Side-chain chemistry at the interface between a minibinder and Maf

The site considered here, on the septum formation inhibitor Maf from Flavobacteriales, poses a mixed chemical problem. It presents a strand edge with backbone groups to be paired, a nonpolar surface to be covered, and loops bearing both positive and negative charges. Every structure and every effect described below is computed rather than measured.

Target sequence: MLITADTIVWFNNSALGKPKNRNEAVNMIKYLSNNSHEVISSVCISTNKTQTIINESTKVYFEKLSDNDTTYYASNYDVLDRAGSYGIQDYIGYLGISRIDGCYNNVLGFPTSLFCKTINKMKL

Starting binder, of 66 residues: RREEYLRLARRIARELGGEVPPDRVGRPPASGLFRRLLAEVEADPDELLILFGGDPDDAVVVAIRR

Here is the predicted structure of the unmutated complex.
Amino acid sequence: MLITADTIVWFNNSALGKPKNRNEAVNMIKYLSNNSHEVISSVCISTNKTQTIINESTKVYFEKLSDNDTTYYASNYDVLDRAGSYGIQDYIGYLGISRIDGCYNNVLGFPTSLFCKTINKMKL
Amino acid sequence: RREEYLRLARRIARELGGEVPPDRVGRPPASGLFRRLLAEVEADPDELLILFGGDPDDAVVVAIRR
Repeated sequence: MLITADTIVWFNNSALGKPKNRNEAVNMIKYLSNNSHEVISSVCISTNKTQTIINESTKVYFEKLSDNDTTYYASNYDVLDRAGSYGIQDYIGYLGISRIDGCYNNVLGFPTSLFCKTINKMKL
Repeated sequence: RREEYLRLARRIARELGGEVPPDRVGRPPASGLFRRLLAEVEADPDELLILFGGDPDDAVVVAIRR
């Protein structure tokens, strides 16, 4: 079977994309700072006969981040390849994320628990 | 980001009772990727092909075999 996935950061009724540069990454992290947002993944499971789509949302809570911490993170980490300009497993996750409500791996980019349950139910 | 996707794929493989073969990680071909991957899936019903990264033309492809 062929599996494709797409993950977005949803905040203030819009999807946050990847930053074009590190200054945009700083601004995007400041925007998320002291707020909560959703990480939403859509997984498409394709066979010759069927196509199944599953969705998972995880709510992520940021603490208030200092300008210094935000600038340091965006300058020294690989943020340009990430929707929302952050990775939860990075430095910012240790200091800046107080809570998640949902699957941690969904925030990393794949809803592993829901996916495995779905596959096991399909008997394939 | 490749290492993150490999870590996710290994977790999926453990949960499904399979493994990620070390020689089944690669970049997709530039064109015809979806059709070629679909044909590979047809040839082996126990194989799961996962495209990480959202874009089929710039994805990380990982195979899981049960």

In the starting model, the binder's first helix lies across target Leu108, Phe110 and Phe115, its second helix meets target Met1 and Leu2, and its first strand pairs with the target's N-terminal strand. Each candidate is made from, and compared with, the parent sequence, meaning the best design so far. All swaps are in the binder.

(1) The first candidate swaps Arg7 to Met in the first helix and Phe52 to Gln in the strand. Arg7 has no steady contact, while Phe52 rests on target Phe110. Under these swaps, predicted affinity moves downward, and the parent stays. No reliable pose emerges, plausibly because a polar amide covers Phe110 less well than an aromatic ring.

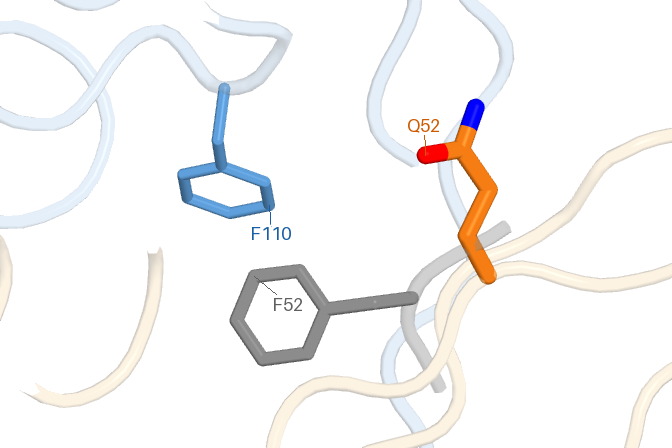
Phe52 to Gln beside target Phe110, with the old side chain gray, the new one orange and target residues blue. Dashes in these pictures mark polar contacts in a single prediction; a bond that most other predictions lack is treated as absent in the text.

(2) Glu4 to Gln, in the first helix, accompanies Leu51 to Thr in the strand. Glu4 forms a salt bridge with target Arg82 and a hydrogen bond with Gln89; Leu51 pairs with target Ile3 and touches Thr4. The swaps leave predicted binding about as it was, and neither is kept. Gln4 gives up the salt bridge but reaches target Leu108, while Thr51 loses Thr4 and adds backbone pairing with target Ala5. Gains and losses may cancel.

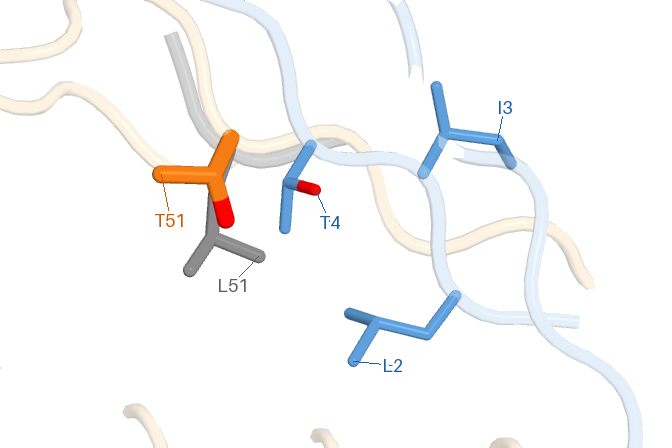
Leu51 to Thr beside target Leu2, Ile3 and Thr4.

(3) Ile50 to Leu alters a strand residue lying against target Ile3 and Phe110, and Gly54 to Asn a loop residue that grazes target Ala5 and Asp6. The candidate is predicted to be affinity-lowering and is dropped. It has no dependable pose. Losing isoleucine's strand-favoring branch could matter, as could crowding the loop.

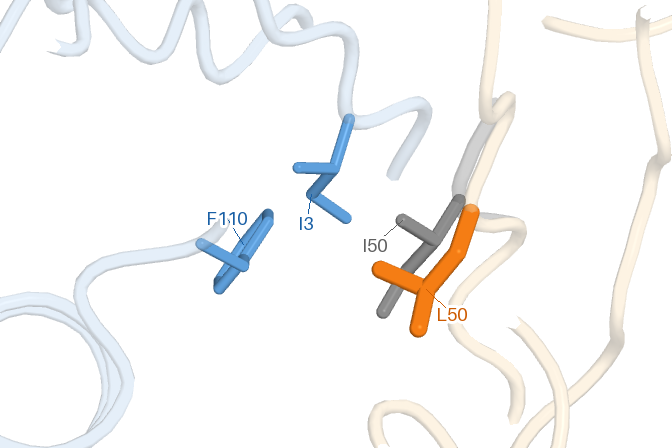
Ile50 to Leu beside target Ile3 and Phe110.

(4) Glu4 to Gln and Leu51 to Met, at the positions just examined, join Arg11 to Gln, where the first helix hydrogen-bonds to target Asn105. The predicted outlook for binding is positive, and this becomes the parent. Gln4 again trades its salt bridge for a backbone hydrogen bond and packing with target Leu108. Gln11 retains Asn105, Met51 retains target Ile3 and Thr4, and binder Asp58 gains a salt bridge with target Lys18. Since Gln4 also appears in a neutral candidate, the gain may depend on its companions.

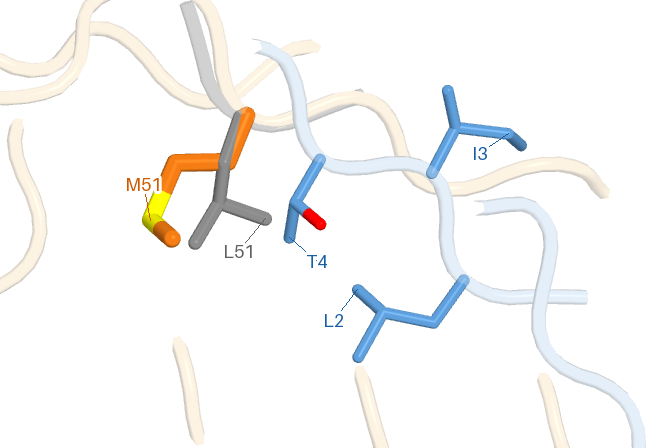
Leu51 to Met beside target Leu2, Ile3 and Thr4.

(5) The swaps are Ile12 to Val, Leu49 to Tyr and Asp55 to Ser. Ile12, in the first helix, contacts target Phe110, Thr112, Phe115 and Cys116; strand residue Leu49 pairs with target Met1 and Ile3 and touches Leu2; loop residue Asp55 brushes target Lys18. Computed affinity falls, and the parent stands. Val12 keeps its partners, Tyr49 keeps the pairing but loses Leu2, and Ser55 has no steady contact. Removing a negative charge near Lys18 is one possible cost.

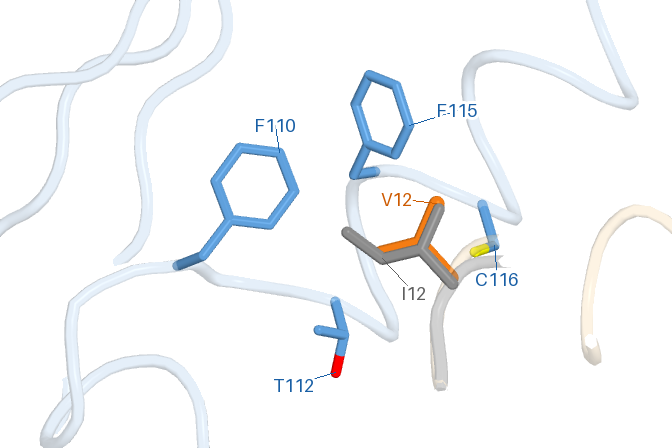
Ile12 to Val among target Phe110, Thr112, Phe115 and Cys116.

(6) Glu40 to Arg changes a second-helix residue with no steady contact, and Gly54 to Ala changes the loop near target Ala5 and Asp6. The effect is to reduce predicted binding, so both are discarded. Ala54 now touches target Asp6, and Arg40 finds no partner. The contacts do not explain the decline.

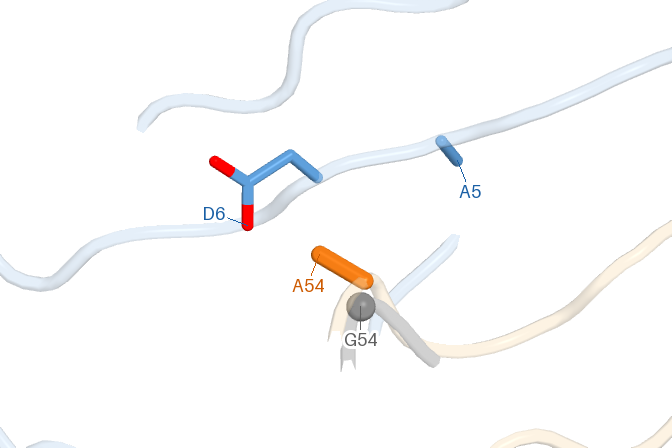
Gly54 to Ala beside target Ala5 and Asp6.

(7) Glu47 to Asp and Leu48 to Glu lie where the strand begins. Glu47 bonds to target Met1 through the backbone, and Leu48 nestles against target Met1, Ile3 and Phe115. The model marks this candidate as strongly affinity-lowering, and it is set aside. No reliable pose is found, probably because a carboxylate is costly to bury among nonpolar groups.

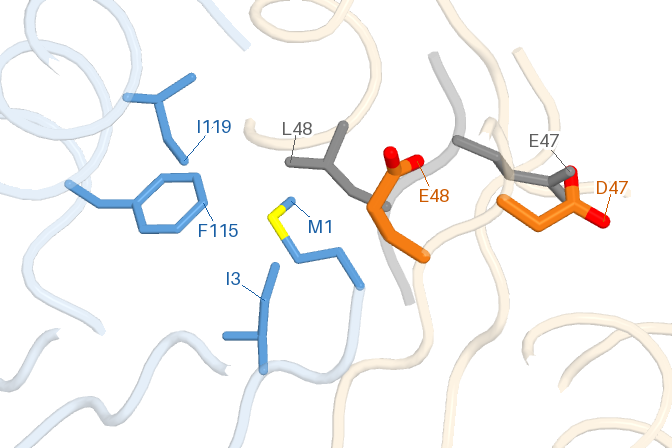
Leu48 to Glu and Glu47 to Asp near target Met1, Ile3, Phe115 and Ile119.

(8) Phe34 to Arg replaces a second-helix residue with no steady contact in this parent, and Leu48 to Ile replaces the strand residue against target Met1, Ile3 and Phe115. The computed outlook is favorable, and both swaps carry forward. Arg34 reaches target Thr4, while Ile48 touches only Met1. In the first helix, Leu8 gains target Phe110 and Leu16 gains target Phe115, Gln4 bonds to target Arg82, and some contacts with target Thr112 and Cys116 lapse. Better seating on the aromatic rings may account for the gain.

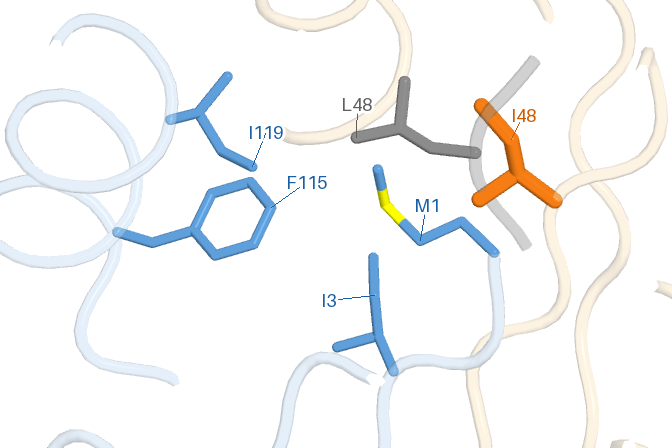
Leu48 to Ile beside target Met1, Ile3, Phe115 and Ile119.

(9) Gly53 to Ser affects the loop's backbone bond to target Ala5, and Arg66 to Tyr affects the C-terminal residue, which skims target Met1. Predicted affinity moves sharply downward, leaving the parent in place. Without a trustworthy pose, the cause remains unresolved.

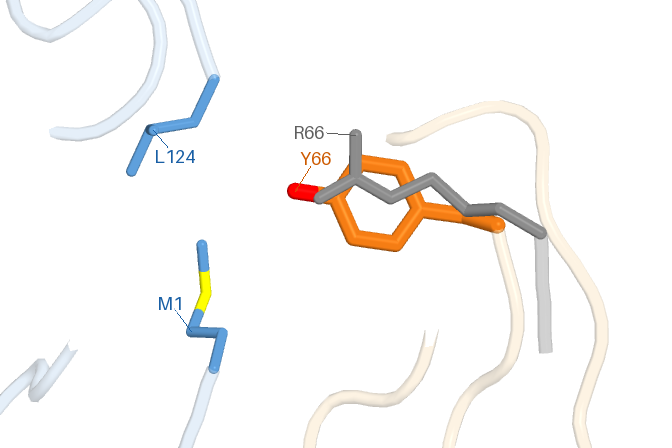
Arg66 to Tyr near target Met1 and Leu124, with the candidate overlaid on the parent's pose.

(10) Arg34 to Leu and Leu38 to Ser replace second-helix residues touching target Thr4 and Leu2, respectively. Together they weaken modelled binding and are not retained. Both new side chains only graze the target, and the recently gained contacts of binder Gln4, Leu8 and Leu16 disappear. Shorter side chains apparently support this strand less well.

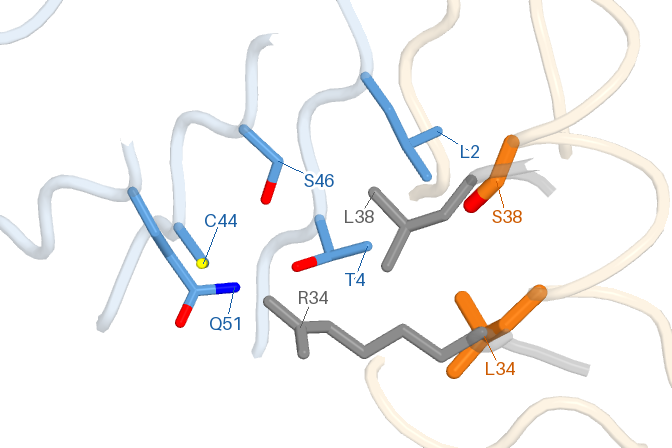
Arg34 to Leu and Leu38 to Ser near target Leu2, Thr4 and Ser46.

(11) Ile12 to Glu replaces the helix residue on target Phe110 and Phe115, and Leu49 to Glu the strand residue paired with target Met1 and Ile3. The prediction is strongly affinity-lowering, and the parent remains. The binder has no settled pose; a charge against two aromatic rings is a likely cause.

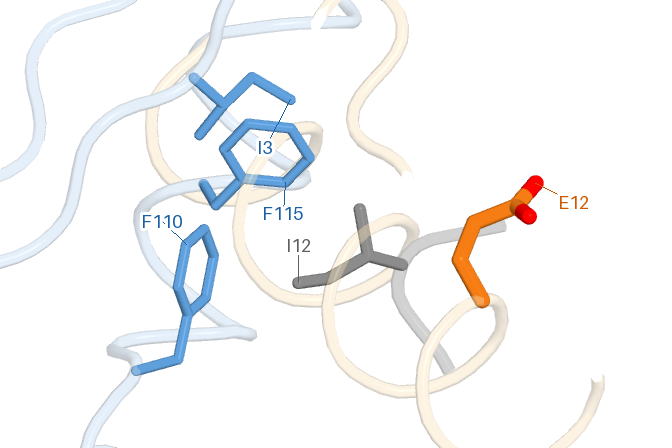
Ile12 to Glu near target Ile3, Phe110 and Phe115, with the candidate overlaid on the parent's pose.

(12) Leu16 to Lys changes the first helix where it meets target Phe115 and Ile119, and Arg34 to Glu reverses the charge beside target Thr4. The predicted outlook is very poor, and the candidate is dropped. No dependable pose results. Lysine probably suits the nonpolar patch badly, although the charge reversal may contribute.

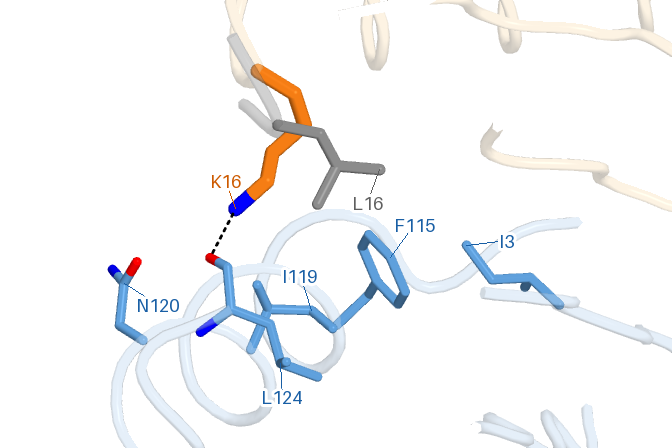
Leu16 to Lys near target Ile3, Phe115 and Ile119.

(13) Leu49 to Arg and Met51 to Arg alter strand residues that pair with target Met1, Ile3 and Ala5, with Met51 also touching target Thr4. Computed affinity drops steeply, so the parent is unchanged. These contacts survive, but binder Gln4, Leu8 and Leu16 lose target Arg82, Phe110 and Phe115, respectively. Two neighboring positive charges may disturb the fit even with the backbone paired.

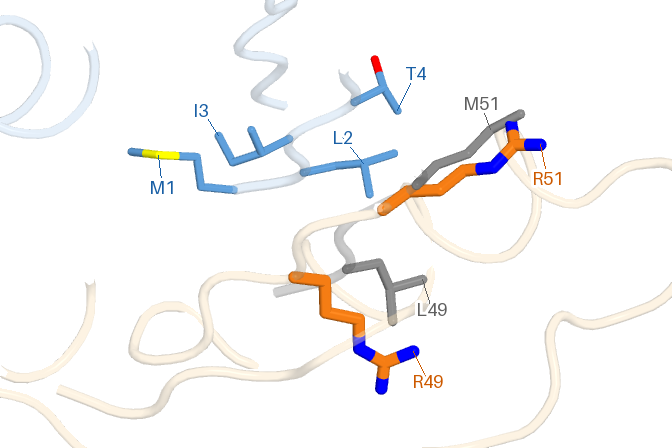
Met51 to Arg and Leu49 to Arg along target Met1, Leu2, Ile3 and Thr4.

(14) Glu15 to Tyr, Leu16 to Gln and Val41 to Ala span both helices. Glu15 touches target Cys116, Leu16 target Phe115 and Ile119, and Val41 target Met1. The swaps greatly reduce predicted binding and are abandoned. No reliable pose emerges, consistent with a need for nonpolar bulk at 16, though that swap is not isolated.

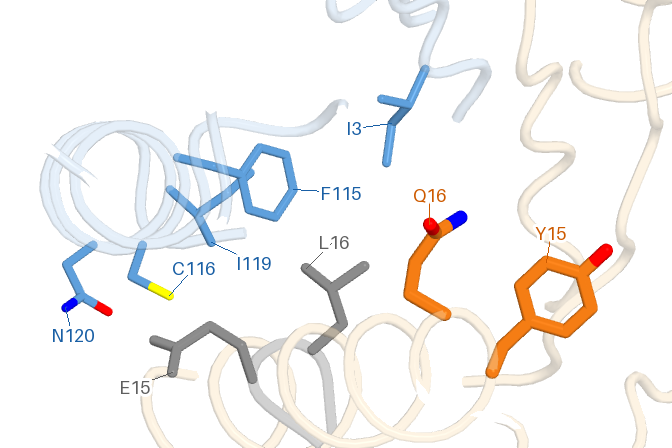
Leu16 to Gln and Glu15 to Tyr near target Phe115, Cys116 and Ile119, with the candidate overlaid on the parent's pose.

(15) Leu8 to Ala and Leu16 to Gly both shorten first-helix side chains. Leu8 contacts target Asn105, Leu108, Gly109 and Phe110, and Leu16 covers target Phe115 and Ile119. The candidate is computed to be strongly affinity-lowering and is not kept. It lacks a convincing pose, presumably because much nonpolar packing is removed and glycine weakens helices.

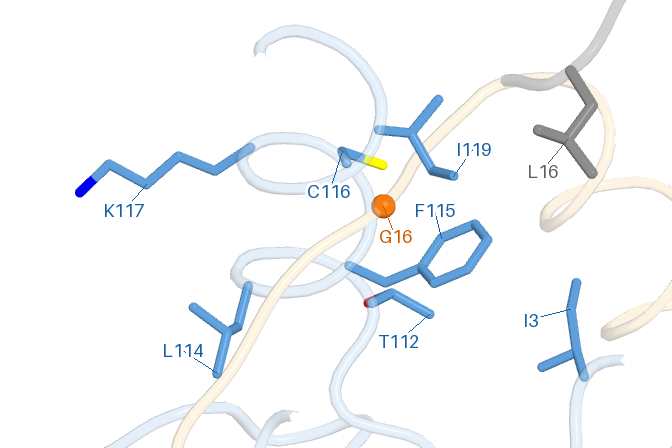
Leu16 to Gly near target Phe115, Cys116 and Ile119, with the candidate overlaid on the parent's pose.

(16) Ile12 to Val and Glu15 to Arg, in the first helix, accompany Ile48 to Leu in the strand. The old residues touch target Phe110 and Phe115, target Cys116, and target Met1, respectively. The modelled outlook is negative, and the parent stays. The new residues keep these partners and add others, but binder Leu16 loses target Phe115 and binder Gly54 loses a backbone bond to target Asp6. Which contacts form seems to matter more than how many.

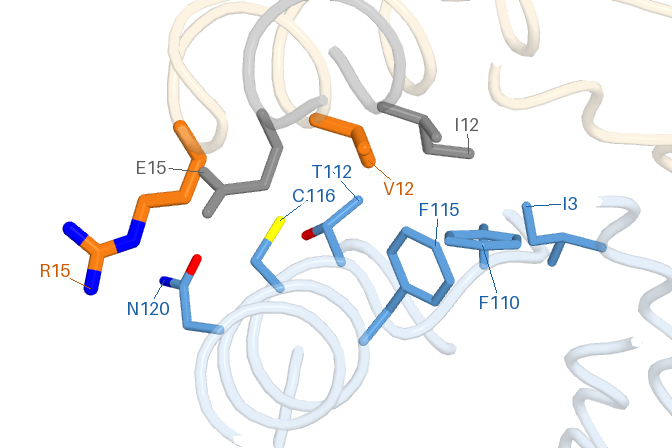
Ile12 to Val and Glu15 to Arg near target Phe110, Thr112, Phe115 and Cys116.

(17) Phe52 to Leu replaces the strand's ring on target Phe110, and Gly53 to Met enlarges the loop residue bonded to target Ala5. Predicted affinity falls a long way, and neither swap is kept. There is no credible pose. Together with the first candidate, this suggests that position 52 prefers an aromatic ring, although Met53 could share responsibility.

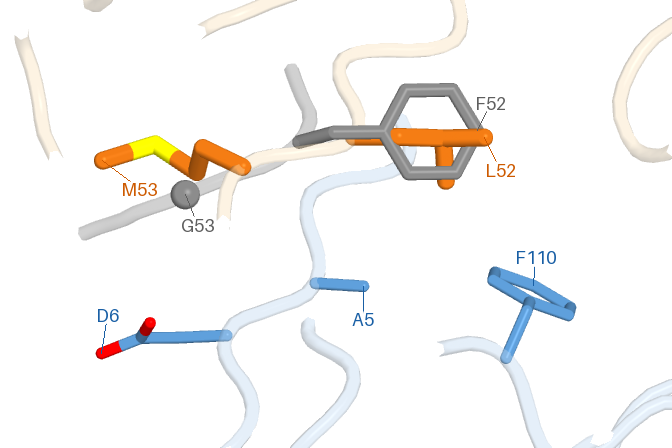
Phe52 to Leu and Gly53 to Met near target Ala5, Asp6 and Phe110.

(18) Gly53 to Glu and Gly54 to Ala change loop residues that hydrogen-bond through the backbone to target Ala5 and Asp6. They boost predicted binding, and the candidate becomes the parent. Both bonds persist, Glu53 adds a salt bridge with target Lys18, and Ala54 rests against Asp6. Charge complementarity is the likelier explanation, since Ala54 also appears in a weaker candidate, but neither swap is tested alone.

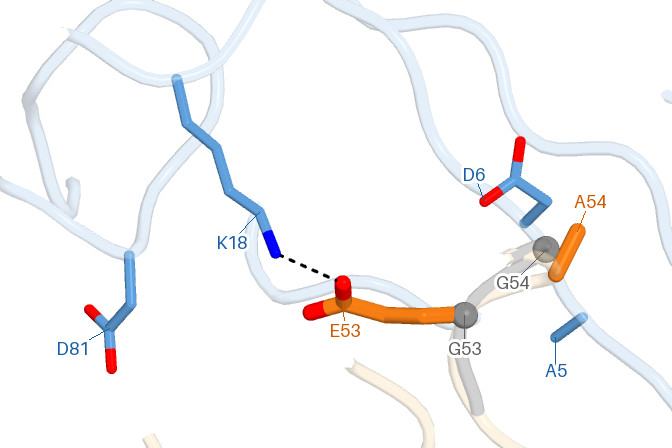
Gly53 to Glu and Gly54 to Ala near target Ala5, Asp6, Lys18 and Asp81.

(19) Ile12 to Val, Ala43 to Arg and Leu49 to Tyr come together. Ile12 touches target Phe110 and Phe115, Ala43 in the second helix has no steady contact, and Leu49 pairs with target Met1 and Ile3. The candidate is predicted to be roughly affinity-preserving, and the parent is retained. The new residues keep the same contacts. Val12 and Tyr49 thus appear tolerable, which points tentatively to Ser55 in the fifth candidate, although the parents differ.

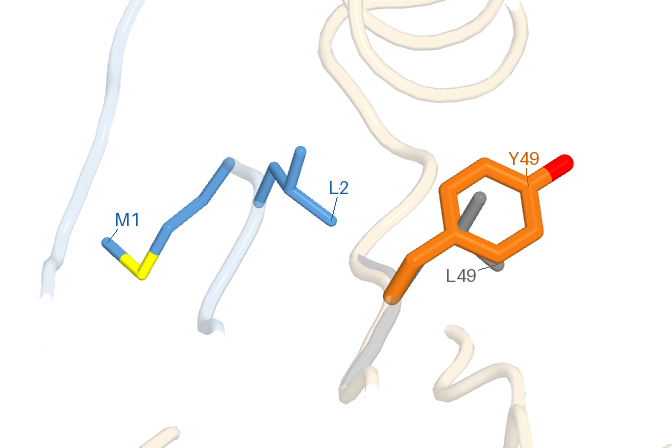
Leu49 to Tyr beside target Met1 and Leu2.

The best design is candidate 18, which carries Gln4, Gln11, Arg34, Ile48, Met51, Glu53 and Ala54. Its interface is modelled with confidence, and it is predicted to bind far better than the starting design.

Final binder: RREQYLRLARQIARELGGEVPPDRVGRPPASGLRRRLLAEVEADPDEILIMFEADPDDAVVVAIRR

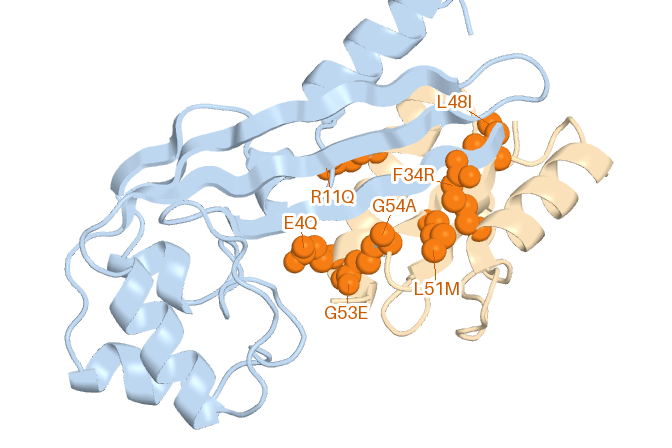
The final complex, with the target pale blue, the binder pale orange and the side chains that differ from the start shown as orange spheres.

The predictions favor a binder that pairs its backbone with target Met1, Ile3 and Ala5 while covering target Phe110, Phe115 and Ile119 with nonpolar side chains. In the binder, this means leucine at 8 and 16, isoleucine or valine at 12, isoleucine at 48 and 50, and phenylalanine at 52. Leu37, Leu38 and Val41 shield target Met1 and Leu2, while the long side chains of Arg34 and Met51 reach target Thr4.

At the rim, the favored arrangement places glutamines at binder positions 4 and 11, bonding to target Arg82, Gln89 and Asn105, and acids at 53 and 58, facing target Lys18. The predictions disfavor charges at binder positions 12, 16 and 48, paired arginines at 49 and 51, and shortened side chains at 8, 16 and 38. Because every candidate combines swaps, these single-position preferences remain inferences.